# Nanobody mutations at an acidic site on a bacterial four-helix bundle

A glutamate near the end of a helix is the landmark of this site on a bacterial four-helix bundle protein. The starting design, a 115-residue nanobody, surrounds it with arginine and lysine side chains. Nothing here has been measured: all structures and outcomes come from computational prediction.

Target sequence: MSATKLKSYRDLEIWKMARELVVVVHKMTLEKLPKFEMYEEGSQIRRSSKSISSNIVEGYGRSRYKNDYIKFLTYALASRDETRDHIEMLYETGSLSDKDLFENLRKRYDVLGRSINNFRQRIITSFLSPDVNVRNGDE

Starting nanobody: QVQLVESGGALVQPGGSLRLSCAASGFTAYNNGMRWYRQAPGKEREWVAGMAKYGRYTSYEDSVKGRFTISRDDARNTVYLQMNSLKPEDTAVYYCNVDLGRDYWGQGTQVTVSS

Numbering is sequential along each chain and follows no antibody scheme. The landmark is target Glu92, which meets binder Arg35, Lys53 and Arg56. Nearby, the nanobody's framework Trp47 rests against target Pro34 and the stretch from Thr93 to Ser95. All mutations are in the nanobody, and each variant is built on and compared with the incumbent, the best design so far.

## Arg35Trp and Asp99Trp

This variant underperforms the starting design in silico by a wide margin. Binder Arg35, in CDR1, hydrogen-bonds to the backbone of target Tyr91 and Glu92. Binder Asp99, in CDR3, hydrogen-bonds to and leans on target Tyr91, and forms a salt bridge with target Lys99. The tryptophans replace both charges with bulky rings, and no reliable complex is predicted. Either could be responsible.

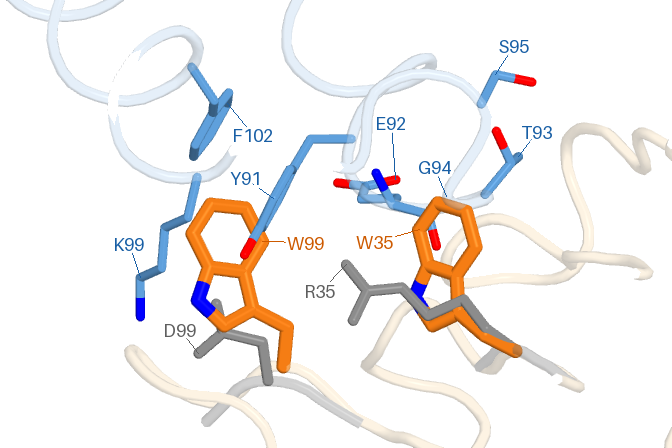
Arg35Trp and Asp99Trp overlaid on the earlier pose near target Tyr91, Glu92 and Lys99, with old side chains gray, new ones orange and target residues blue. These views use one predicted model apiece and draw its polar contacts as dashes; the text goes by what most predictions agree on, which may be fewer bonds.

## Ser59Asp and Asp99Ser

In silico, the pair underperforms heavily. Binder Ser59, in CDR2, lies against target Phe36 and hydrogen-bonds to target Thr93 and Ser95. Aspartate brings negative charge toward an already acidic surface, while serine at binder position 99 cannot form a salt bridge. Both are plausible reasons why the placement becomes uncertain.

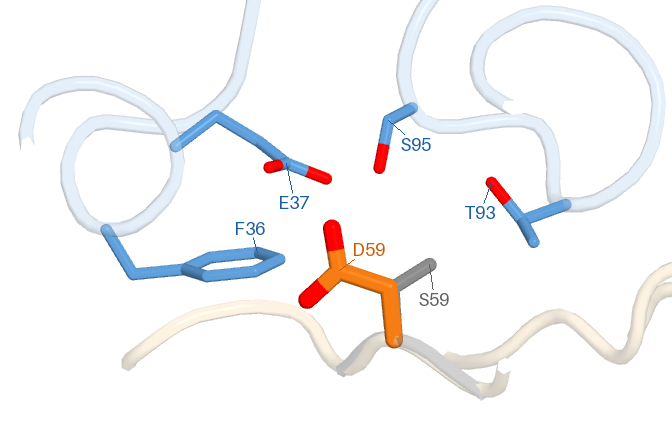
Ser59Asp superimposed on the earlier pose, beside target Phe36, Glu37, Thr93 and Ser95.

## Arg35Trp and Gly101Tyr

Together these mutations fall far short of the incumbent in silico, with no dependable docking. Binder Gly101, in CDR3, only grazes target Lys99, and tyrosine adds bulk while restricting the loop. Tryptophan also removes the arginine that bonds to the target backbone, so the effect of the tyrosine alone is unknown.

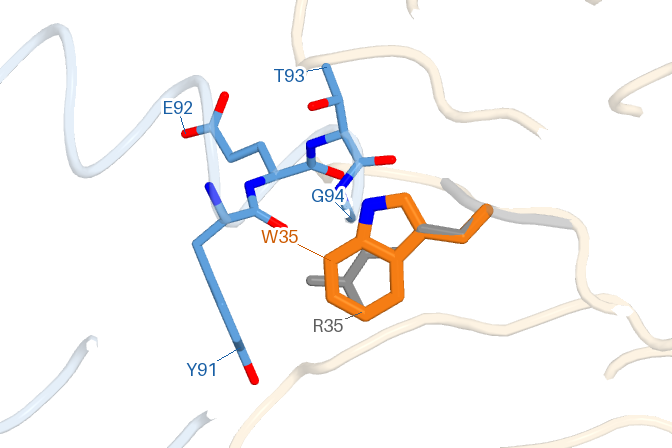
Arg35Trp placed on the earlier pose, with target Tyr91 through Gly94.

## Met51Ala

Met51Ala plainly underperforms in silico. This CDR2 position makes only glancing contact with target Glu92 and Thr93, both as methionine and as alanine, so the contacts do not explain the loss. The methionine may help support the loop from within the nanobody.

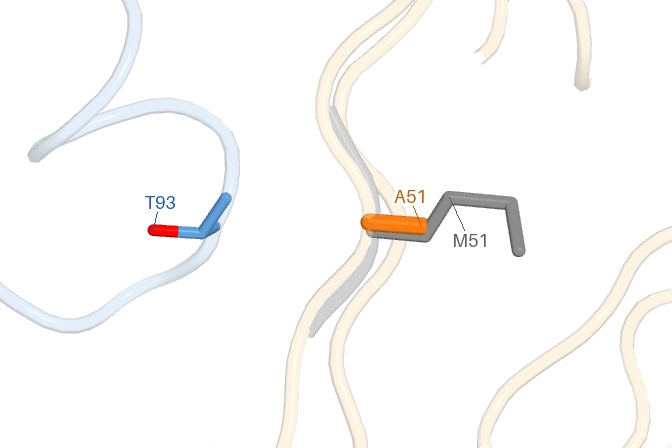
Met51Ala in close-up next to target Thr93.

## Tyr54Arg and Asp99Trp

The in silico result is severe underperformance, and the model cannot settle on a binding mode. Binder Tyr54, in CDR2, has no consistent contact to lose, whereas binder Asp99 gives up its polar links to target Tyr91 and Lys99. That makes the tryptophan the likelier cause, although it is not tested alone.

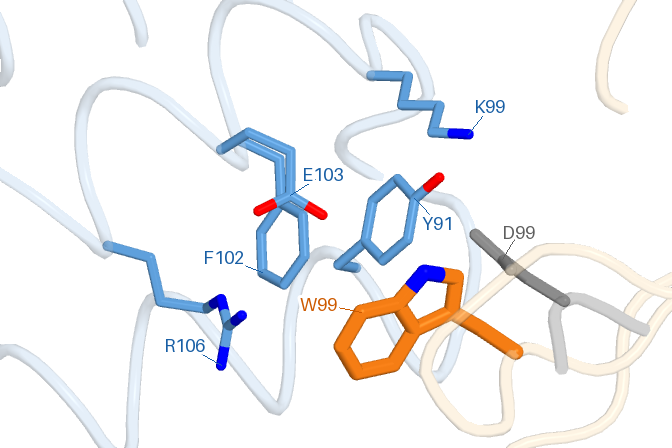
Asp99Trp with target Tyr91, Lys99, Phe102 and Arg106.

## Gly50Tyr

On its own, Gly50Tyr greatly underperforms in silico. Binder Gly50, at the start of CDR2, brushes target Thr93, and with tyrosine there the complex is no longer predicted with confidence. Glycine probably lets the two chains approach so closely that a ring has nowhere to go.

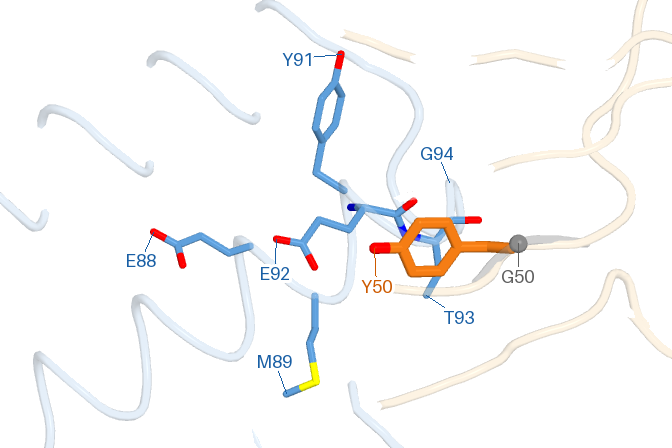
Gly50Tyr overlaid on the earlier pose, among target Met89, Glu92 and Thr93.

## Gly33Arg and Gly50Val

This combination also underperforms by a long way in silico. Binder Gly33, in CDR1, sits at the edge of contact with target Glu92, as Gly50 does with target Thr93. Arginine could in principle pair with the glutamate, yet no convincing pose emerges. Crowding at either former glycine could account for this.

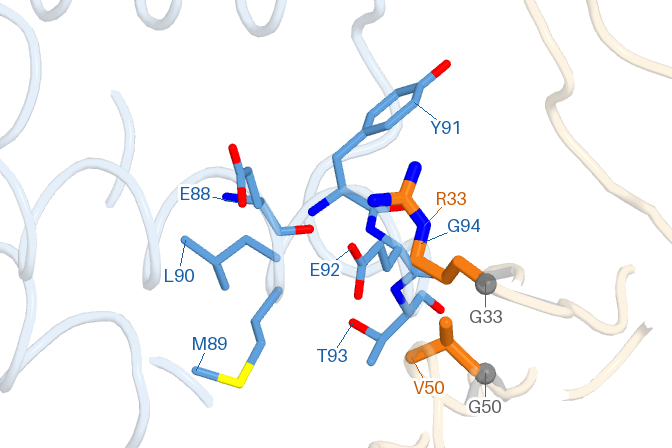
Gly33Arg and Gly50Val set on the earlier pose, facing target Glu88 through Gly94.

## Gly50Phe

With Gly50Phe, the nanobody badly underperforms the incumbent in silico. The light touch of glycine on target Thr93 again gives way to an uncertain placement. Phenylalanine lacks the hydroxyl of tyrosine and fares similarly, which points to bulk as the problem.

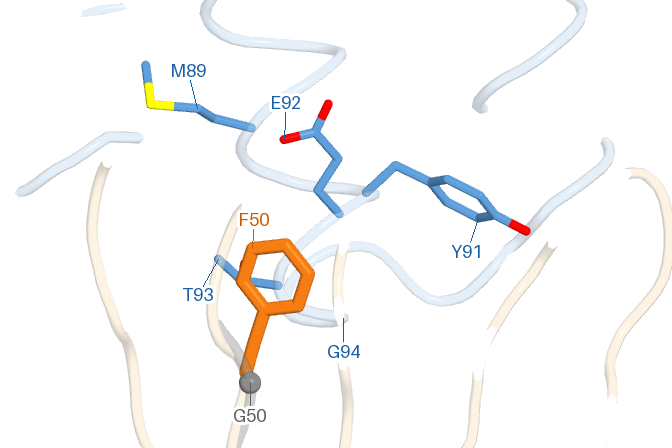
Gly50Phe superimposed on the earlier pose, near target Met89, Glu92 and Thr93.

## Arg56Glu

Arg56Glu underperforms sharply in silico. Binder Arg56, in CDR2, forms salt bridges with target Asp85 and Glu92 and lies against target Met89. Reversing its charge likely turns that attraction into repulsion, and the model finds no trustworthy arrangement.

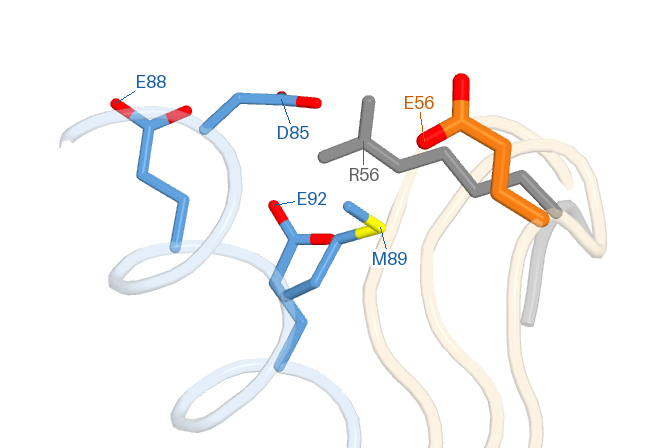
Arg56Glu beside target Asp85, Glu88, Met89 and Glu92.

## Ser59Tyr

The incumbent far outperforms this variant in silico. Serine fits against target Phe36 while hydrogen-bonding to target Thr93 and Ser95, but tyrosine yields no well-defined complex. Although it keeps a hydroxyl, it holds it at the end of a broad, rigid ring that probably cannot fit the same space.

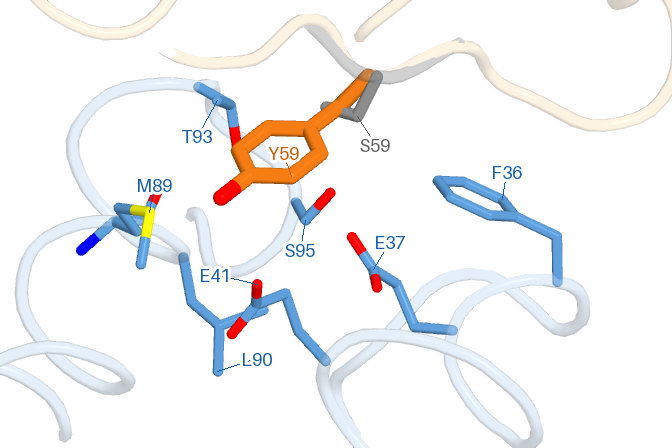
Ser59Tyr placed on the earlier pose, with target Phe36, Glu37, Thr93 and Ser95.

## Arg35Met and Gly101Val

A large in silico shortfall follows these two mutations, and the docking is unreliable. Methionine is long and flexible like arginine, but its side chain cannot donate hydrogen bonds to the backbone of target Tyr91 and Glu92. Valine may also stiffen CDR3 where it skims target Lys99. Their effects cannot be separated.

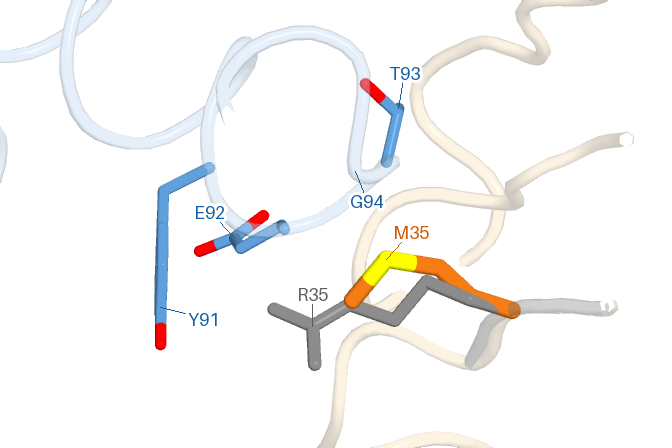
Arg35Met overlaid on the earlier pose, next to target Tyr91 through Gly94.

## Ser59Leu and Asp99Glu

This pair underperforms drastically in silico. Leucine might suit target Phe36, but it gives up the serine's hydrogen bonds to target Thr93 and Ser95. Glutamate keeps the charge of binder Asp99 but adds length, which may misalign it with target Tyr91 and Lys99. The predicted pose is too uncertain to show which matters.

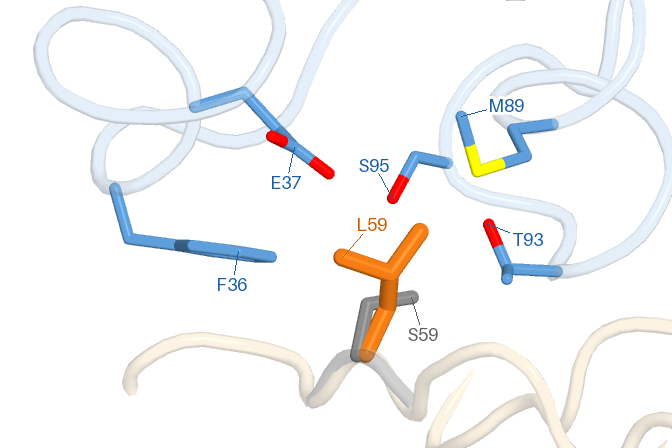
Ser59Leu set on the earlier pose, near target Phe36, Thr93 and Ser95.

## Ala52Arg

In silico, Ala52Arg underperforms by a great deal. Binder Ala52, in CDR2, just reaches target Met89, Glu92 and Thr93, and the arginine variant has no credible pose. Positive charge would seem to suit the acidic surroundings, so the likelier problem is a long side chain in a tight space.

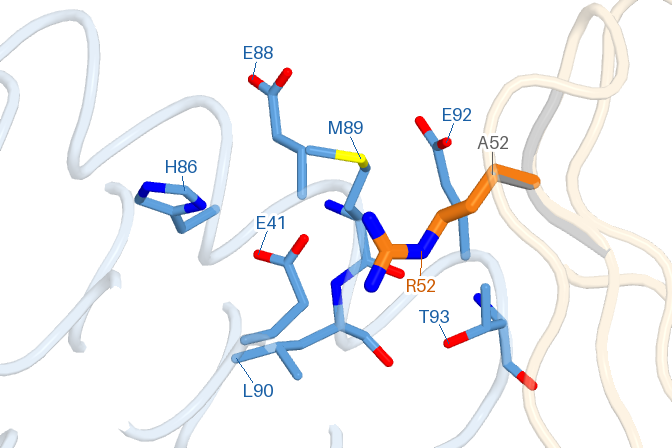
Ala52Arg superimposed on the earlier pose, among target Glu41, Met89, Glu92 and Thr93.

## Arg35Gln

Arg35Gln alone strongly underperforms in silico, leaving the nanobody's position unresolved. Glutamine can donate hydrogen bonds, but it is shorter than arginine and neutral. Backbone carbonyls at the C-terminal end of a helix, where target Tyr91 and Glu92 sit, tend to attract positive groups. The position therefore appears to need arginine's reach, its charge or both.

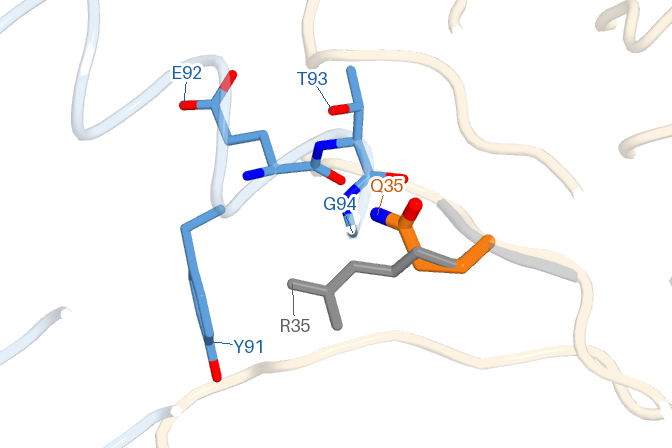
Arg35Gln placed on the earlier pose, facing target Tyr91 through Gly94.

## Tyr57Arg

Tyr57Arg clearly outperforms the starting design in silico and becomes the incumbent. The original CDR2 tyrosine hydrogen-bonds to target Glu37 and rests on target Glu41, Met89 and Thr93. Arginine keeps that packing and forms salt bridges with target Glu37, Glu40 and Glu41. The gain probably comes from matching this acidic cluster with a positive tip while the long stem fills in for the ring.

Elsewhere, binder Tyr37 gains a hydrogen bond to target Ser97, and binder Lys65 gains a salt bridge with target Glu40.

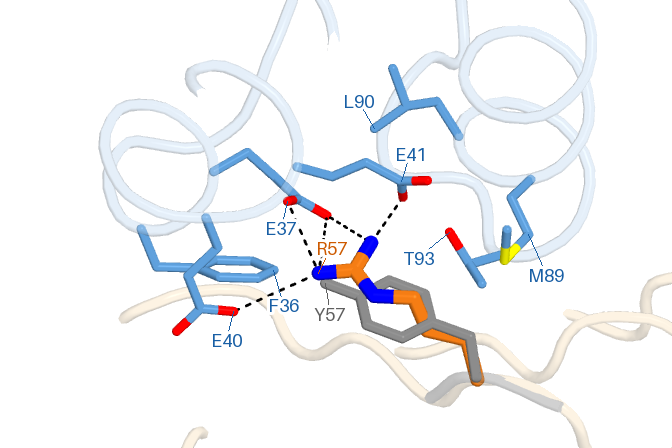
Tyr57Arg with target Glu37, Glu40, Glu41, Met89 and Thr93.

## Ser59Gln and Asp103Glu

Added to Tyr57Arg, these mutations plainly outperform the incumbent in silico, and both are carried forward. Binder Ser59 at this stage touches target Phe36 and Thr93 and hydrogen-bonds to the threonine. Glutamine keeps the packing but hydrogen-bonds to target Glu40 instead. Unlike aspartate, tyrosine or leucine, it is at once slender, neutral and polar, which may be why it fits, though only glutamine is tried alongside binder Arg57.

In CDR3, binder Asp103 has no lasting contact, and the longer glutamate makes only faint contact with target Tyr91 and Lys99. Neither mutation is tested alone, so the gain belongs to the pair.

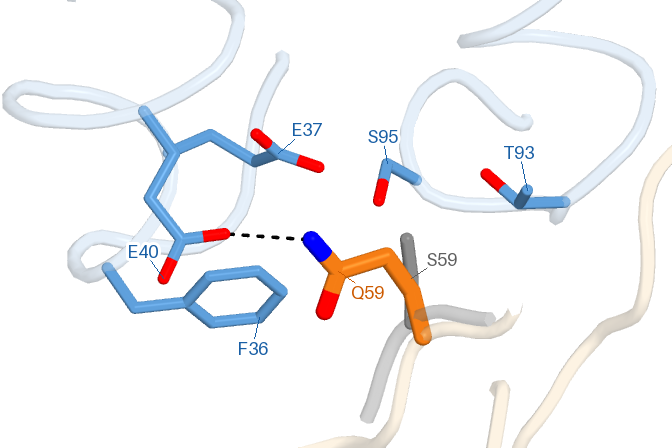
Ser59Gln beside target Phe36, Glu40 and Thr93.

## Arg35Ala

Against the updated incumbent, Arg35Ala underperforms steeply in silico and is discarded. Binder Arg35 here lies against target Tyr91 as well as bonding to the backbone of Tyr91 and Glu92. Alanine can do neither job, and confidence in the complex collapses. Since so small a residue is unlikely to clash, the loss of the arginine itself is the probable cause.

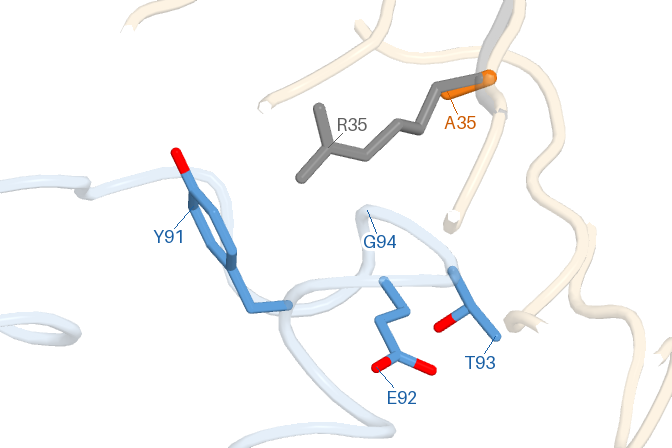
Arg35Ala overlaid on the earlier pose, with target Tyr91 through Gly94.

## The resulting design

The best design carries Tyr57Arg, Ser59Gln and Asp103Glu. It far outperforms the starting nanobody in silico, and its interface is predicted with confidence.

Final nanobody: QVQLVESGGALVQPGGSLRLSCAASGFTAYNNGMRWYRQAPGKEREWVAGMAKYGRRTQYEDSVKGRFTISRDDARNTVYLQMNSLKPEDTAVYYCNVDLGREYWGQGTQVTVSS

Among the unchanged binder residues, Gly50 shares a backbone hydrogen bond with target Thr93, the backbone of Gly101 bonds to target Lys99, and framework Asp62 rests on target Phe36.

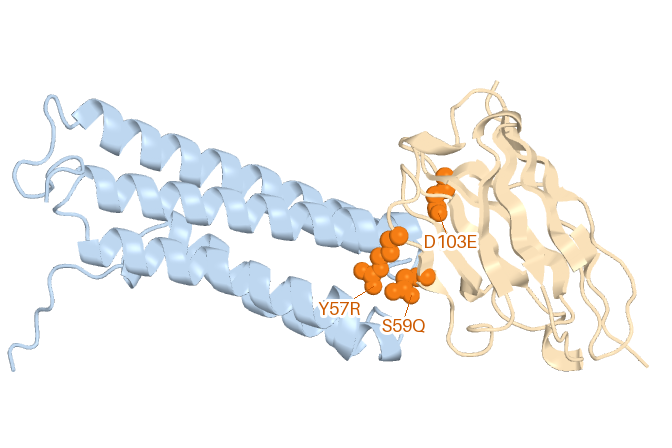
The whole final complex, with the target pale blue, the nanobody pale orange and side chains that differ from the start as orange spheres.

## What this target wants from a binder

The predictions favor positive side chains aimed at the target's acidic groups and helix end. Binder Arg35 meets the backbone of target Tyr91 and Glu92, Arg56 pairs with target Asp85 and Glu92, and Arg57 with target Glu37, Glu40 and Glu41. Binder Lys53 and Trp47, neither of them mutated, add a salt bridge to target Glu92 and broad packing around target Thr93.

Close to target Thr93, the predictions favor small residues: glycine at binder position 50 and alanine at 52. Position 59 suits a neutral, polar side chain such as serine or glutamine, and methionine is preferred to alanine at 51. Binder Asp99 complements target Tyr91 and Lys99 and seems worth keeping, though it is only ever changed alongside another mutation.

The changes to avoid, by these predictions, are replacing Arg35, reversing the charge at 56, adding bulk at 50 or 52, and placing an aromatic ring at 59.